Designing a minibinder against Lactobacillus MutT

The target is the DNA mismatch repair protein MutT from Lactobacillus.

Target sequence: MKLGQKMRARIVIYNENINSILLIHRIKNKRDYWVIPGGGAQNSETPCQTAIREINEELQMKFKVNDISYIFDINEKERQKIYFAKTDSIYTPNISGEEAMRSSNNNIYIPTWINITILDKINLQPKEALKKLENFCLERTN

Starting binder sequence: NEDEEEIERILRQLRVARRQYEFYKRGVEQGKSPYLPVYKQVKKQIFRYRRALRRAIRRYRRRRR

The predicted pose of the binder on its target:
């Protein structure tokens, strides 16, 4: 058990049909930014279990361990493990669970498919995520 | 009925996309320039859902005979 540190895990969900990844637009406490969906570990979860639980609860998805693969870490501010999954669905998930209960005038949470060609035109946070996503996309095209 | 369920699913997605469209459209009108590329993408998604809806309705009508 690590003192004061909570591990975070996220999934880059890629839709080949529209060349897009699923991102969350957050407007909270004067901040307007985008994040890869995911969250913090509970109990003794592995990072993979954390990513799956958060995405399935938050976005009403049905990912399993075999559907995702690790791609990189993000270490800005806190350590986050980033996973990758593909989908061919054209549908935008609805907000559910705790995030649905928090959506209000002061805490906006919008899941949105974002074409990978415009990732640098939105405020994707942390900034390390943009750099690593761009590198990851370049490597897969070769 | 699978055809009816597909039509309902597309209609729900259209409602969500239209709310997002209005949200980003208002942001663009208020000068939030980073919303512009997102606004354009939500418009494209609405177009895709409308095409999917037309196809789903045609399949539903064919199979009711």

All structures and binding effects described here are computed rather than measured.

1. The first candidate carries Q41N, and predicted binding is unchanged from the starting design, which serves as the reference. In binder helix 2, glutamine hydrogen-bonds to the backbone of target N115. The shorter asparagine keeps that bond and adds one to the target's W113 backbone, but stops packing against N115. These changes may offset each other, and the mutation is not kept.

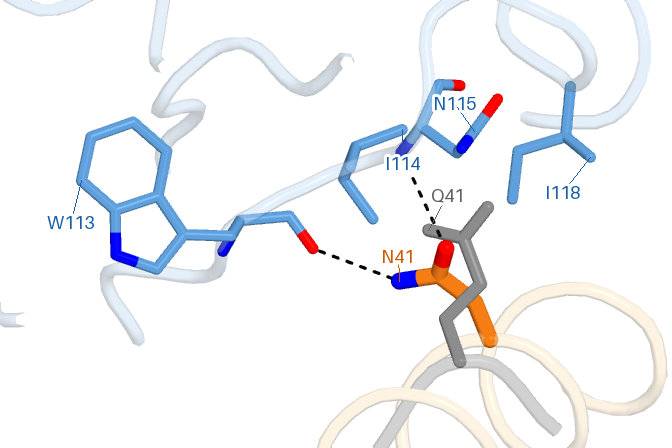
Q41N beside target W113, I114, N115 and I118, with the old side chain gray, the new one orange and target residues blue. Each close-up shows one of several predicted models, with close polar atoms joined by dashes; a bond that most other predictions lack is treated as absent in the text.

2. Q20F, P37L and A52R together give a predicted loss. In helix 1, F20 keeps contact with target I110 and reaches M101, but a phenyl ring cannot reproduce glutamine's hydrogen bond to the P111 backbone. In helix 2, L37 settles against target I118 and K121, and R52 against I90. The added packing does not pay off, though no single mutation can be blamed.

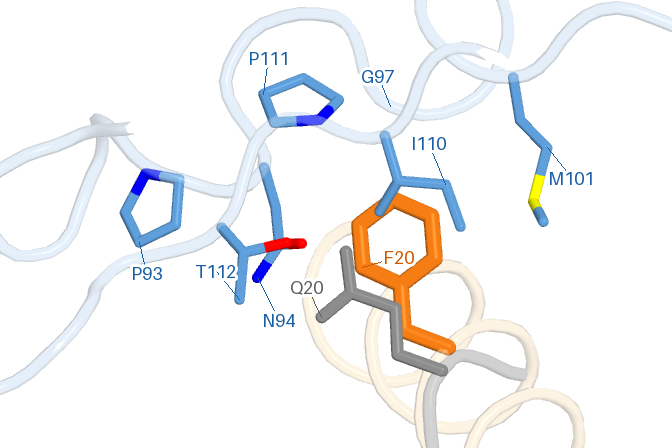
Q20F near target M101, I110, P111 and T112.

3. With P34W, V38W and Y49D, predicted affinity decreases sharply. All lie in helix 2, where V38 rests against target W34 and I114, and Y49 packs against I90 and Y91 and bonds to nearby backbone. The candidate has no reliable modelled pose, so crowding by the tryptophans and replacement of a ring by a charge are only possible explanations.

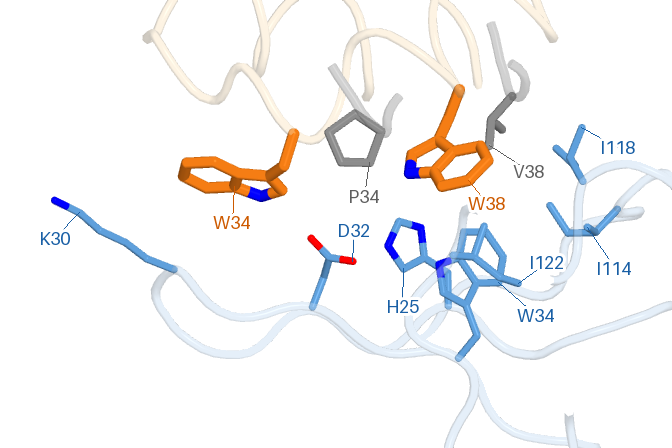
V38W and P34W near target D32, W34, I114 and I122.

4. The candidate with E6S, I10F and F23S, all in helix 1, is a poorer predicted binder. Position 6 still only grazes target Y91, and F10 meets that residue as isoleucine did. The clearest change is at 23, where serine loses phenylalanine's contacts with target I27 and I110. Uncovering this hydrophobic patch is a plausible cause, although the mutation is not tested alone.

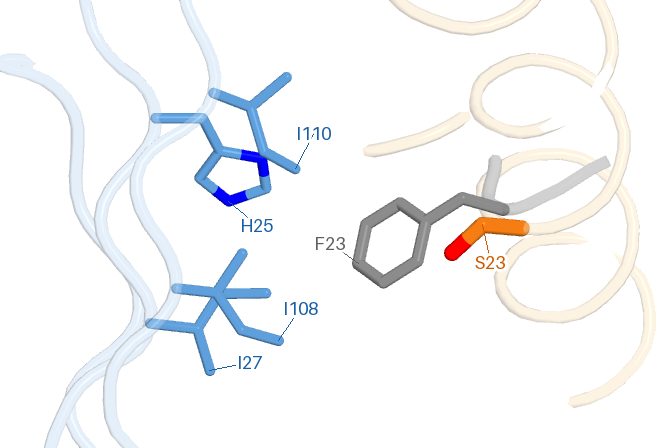
F23S near target H25, I27, I108 and I110.

5. The modelled interaction gets weaker with P37D, Q41H and R48H. D37 places a charge against hydrophobic target I118. H41 bonds to the target backbone at W113 instead of N115 and leaves I118, while H48 gives up arginine's contact with I18. Binder Q13 and Y49 also lose their bonds to the target's T92 backbone. The cost could come from several of these changes.

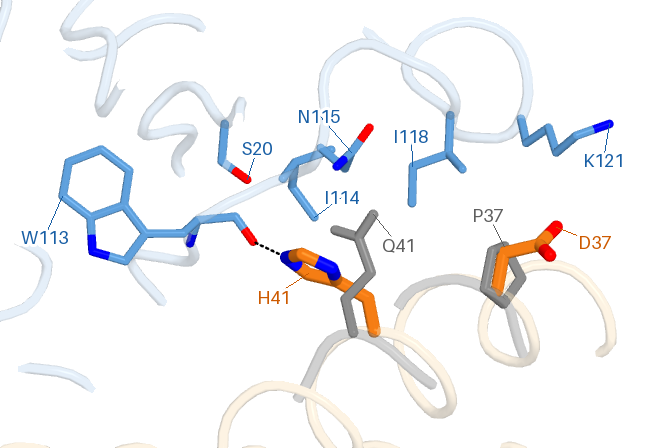
Q41H and P37D near target W113, N115, I118 and K121.

6. Combining Q41N, Q45N and R48Y gives a predicted gain. N41 bonds to the target backbone at W113 and N115 and touches I114 and I118. N45 bonds to the backbone of W113, where glutamine used I90, and Y48 lies against target N17 and I18. Short amides seem well matched to this exposed backbone, even though binder Q13 and Y49 lose their bonds to target T92. Since Q41N alone made no difference, the gain probably needs at least one of its partners. This candidate becomes the reference.

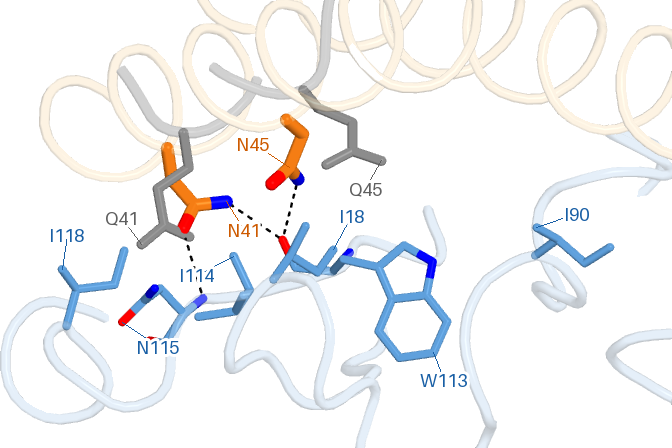
Q41N and Q45N near target I90, W113, I114 and N115.

7. N41E reduces predicted binding. Glutamate packs against target N115 and I118, but the backbone bonds from position 41 disappear, as does the bond from binder N45 to target W113. Asparagine can both donate and accept hydrogen bonds, whereas the longer, charged glutamate can only accept them. That difference may explain why the local network comes apart.

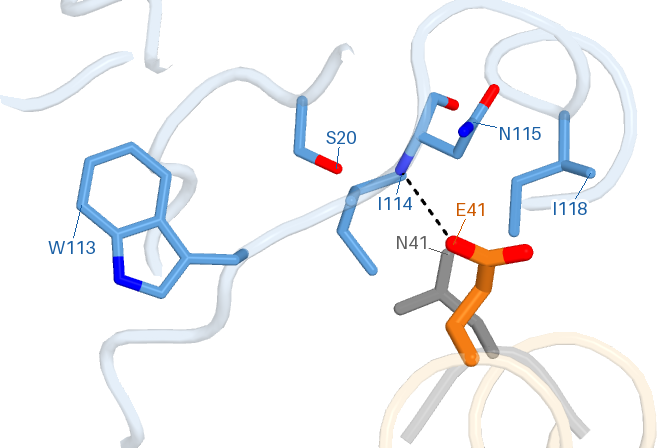
N41E beside target W113, I114, N115 and I118.

8. R19V, F23Y and P37I leave predicted affinity about the same. Arginine 19 only brushed the target, so valine has little to lose. Y23 stays against target I110 and exchanges I27 for M101, while I37 adds I118 to proline's contact with K121. An aromatic ring at 23 may be enough to keep the hydrophobic patch covered. The reference is retained.

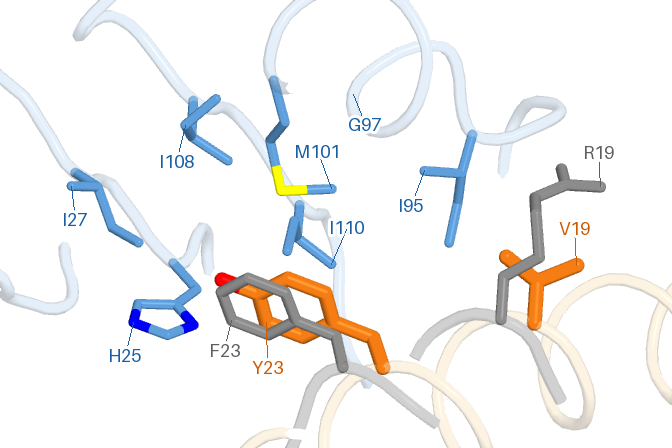
F23Y and R19V near target I27, G97, M101 and I110.

9. With R9F, the modelled interaction gets stronger. In the reference, this helix 1 arginine has no stable target contact, whereas phenylalanine lies against target I90 and Y91. Binder Q13 also reaches I90 and regains its bond to the T92 backbone, and binder V16 meets T92. The ring probably buries nonpolar surface and steadies this end of the helix. R9F is carried forward into the new reference.

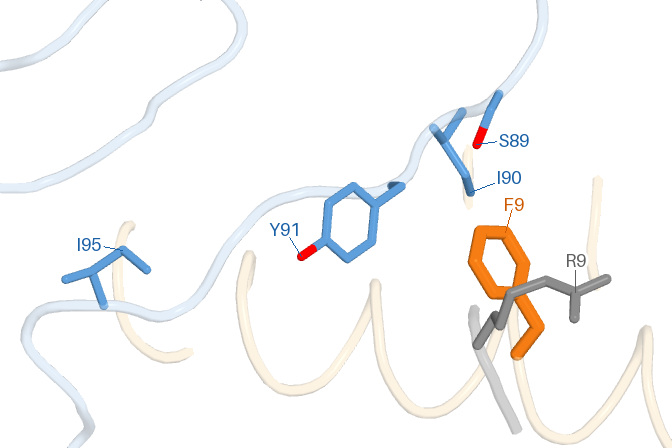
R9F beside target S89, I90 and Y91.

10. Q20P, N41Q and Y49H make a poorer predicted binder. P20 loses the bond to the target's P111 backbone, and proline may distort helix 1. Q41 keeps the bond to target N115 but loses the one to W113. H49 gains a backbone bond at target I90, yet binder F9 and Q13 lose contact with that residue. Glutamine and asparagine were interchangeable at 41 earlier, so the other mutations are likelier suspects, although the background now differs.

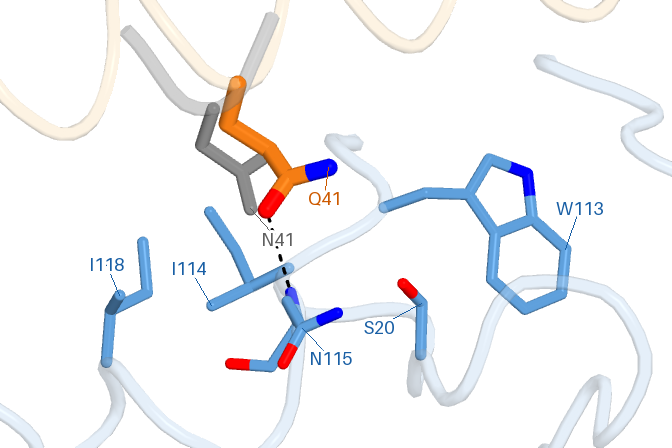
N41Q beside target W113, I114, N115 and I118.

11. Q13E has no appreciable effect on predicted binding. Glutamate preserves the helix 1 contacts with target I90 and Y91 and the bond to the T92 backbone, and adds a bond to the T92 side chain. The cost of partly burying a charge may cancel that benefit. The reference keeps Q13.

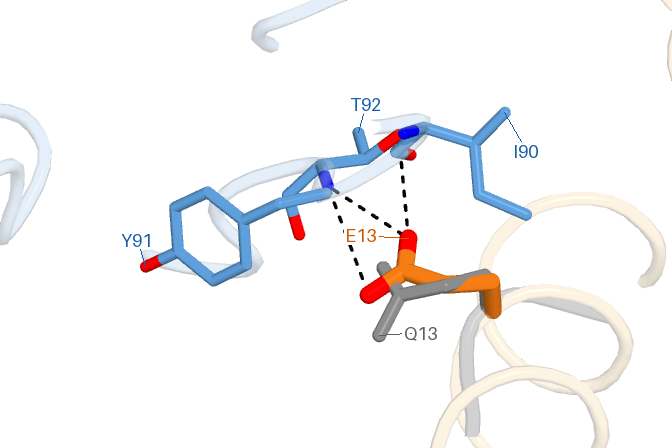
Q13E beside target I90, Y91 and T92.

12. Predicted affinity decreases for Q13E together with V16F and P34D. The binder shifts, and F16 meets target I95, G97, P111 and W113 instead of valine's partners, T92 and N94. E13 now bonds to target W113, D34 makes no lasting contact, and binder F9 leaves target I90 and Y91. Because Q13E alone was tolerated, the bulky ring at 16 is a plausible source of the displacement, though P34D cannot be excluded.

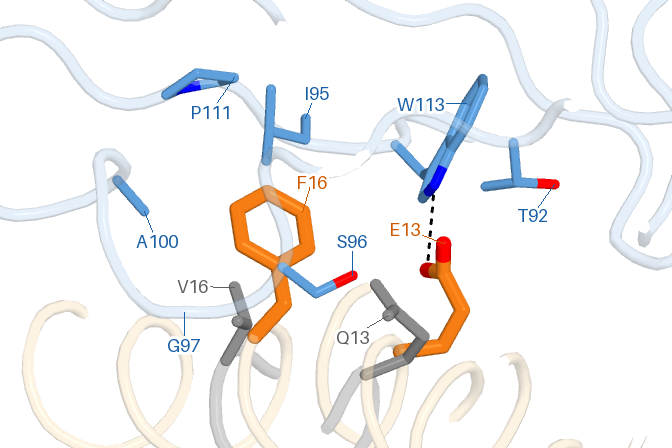
V16F and Q13E near target T92, I95, G97, P111 and W113.

13. Shortening a helix 1 amide with Q20N leaves predicted binding unchanged. Asparagine loses glutamine's bond to the target's P111 backbone and only skims I110 and T112, while binder R19 gains a bond to the backbone of target S96. Either the new bond compensates or the old one contributes little, so its loss alone need not explain the earlier results with Q20F and Q20P. Q20 stays.

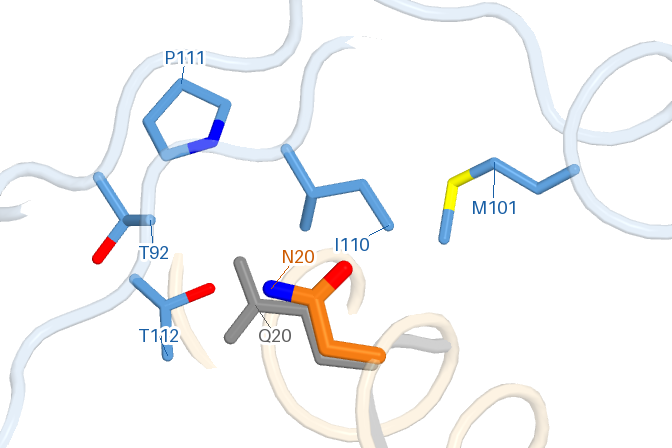
Q20N near target M101, I110, P111 and T112.

14. F9Y, F23Q and Y48R produce a large predicted loss. The binder moves, with Y9 meeting target T92 instead of I90 and Y91, and binder Q13 losing its contacts there. Q23 gives up the close packing against target I27, M101, I108 and I110, and R48 keeps I18 but loses I90. Making these separate hydrophobic contacts more polar at once probably loosens both helices, but the individual costs are unknown.

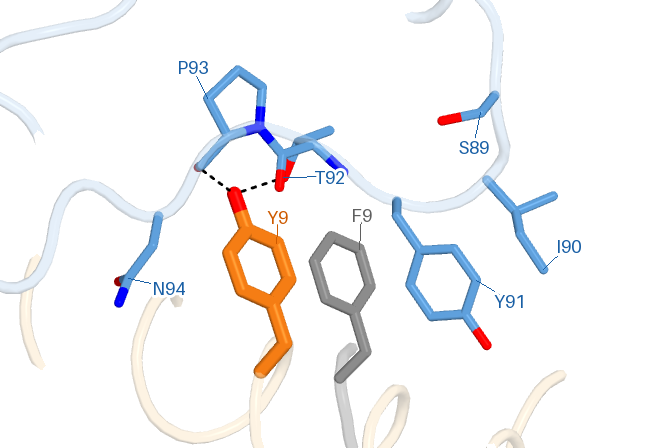
F9Y near target I90, Y91, T92 and P93.

15. With R19M, the modelled interaction is about as strong as before. Methionine rests against target E98, which arginine only approached. Meeting a charged residue offers a nonpolar side chain little, and position 19 of helix 1 appears peripheral. The mutation is not adopted.

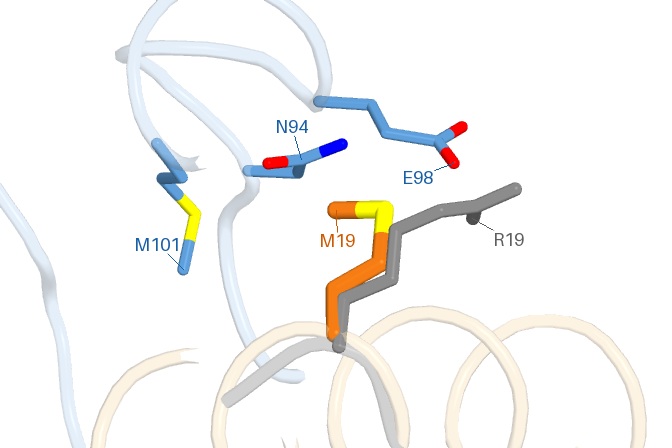
R19M near target N94, E98 and M101.

16. Q13W, V16N and Y24R, all in helix 1, greatly reduce predicted binding. W13 meets target W113 but abandons I90, Y91 and the T92 backbone bond, and N16 loses valine's contacts with target T92 and N94. R24 still bonds to target H25 and adds T112, but loses tyrosine's packing against H25 and W34. The new contacts seem not to replace that close fit, though the mutations cannot be judged separately.

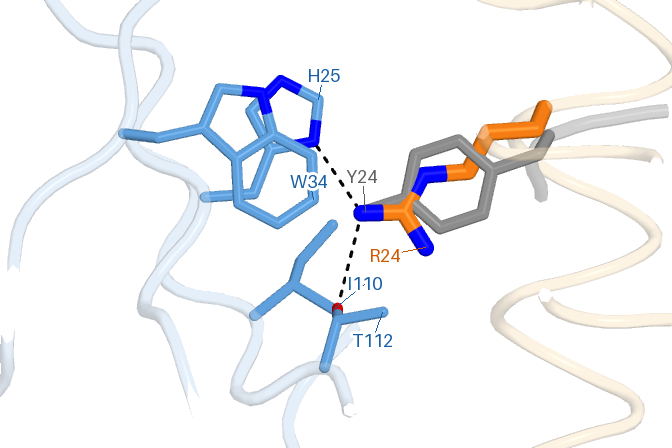
Y24R near target H25, W34, I110 and T112.

The best design overall is candidate 9, which carries R9F, Q41N, Q45N and R48Y. It is a far better predicted binder than the starting design, and its interface is modelled with confidence.

Final binder sequence: NEDEEEIEFILRQLRVARRQYEFYKRGVEQGKSPYLPVYKNVKKNIFYYRRALRRAIRRYRRRRR

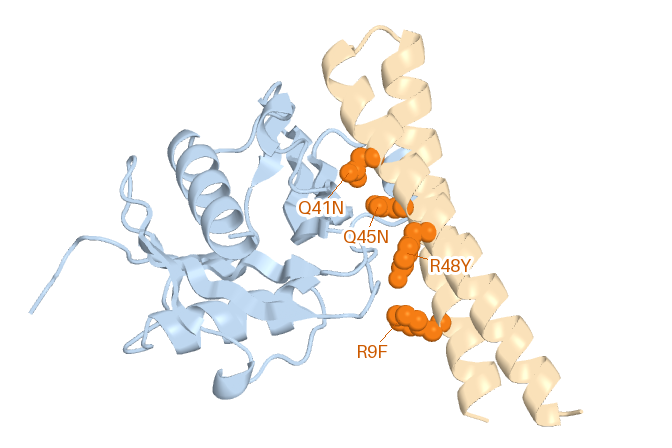
The whole final complex, with the target pale blue, the binder pale orange and side chains that differ from the start shown as orange spheres.

Against this target, the predictions favor aromatic side chains over hydrophobic patches and compact amides facing exposed backbone. On binder helix 1, phenylalanine at 9 covers target I90 and Y91, the only gain traced to a single mutation. Glutamine or glutamate at 13 bonds to target T92, with a small valine nearby at 16. An aromatic residue at 23 covers the patch around target I110, and Y24 meets target H25 and W34. On helix 2, N41 and N45 bond to the target backbone around W113, while Y48 and Y49 cover target I90, with Y48 also reaching I18. Y35 bonds to target D32 but is never varied. Binder position 19 tolerates change, and 20 accepts either amide.

The predictions disfavor glutamate at binder position 41. Less certainly, because the evidence comes from combined mutations, they disfavor small or polar replacements for the rings at 23, 24, 48 and 49, bulky rings at 13, 16, 34 and 38, and proline at 20. Extra contacts alone do not ensure a predicted gain, particularly when they come at the expense of the fit around target I90 and Y91.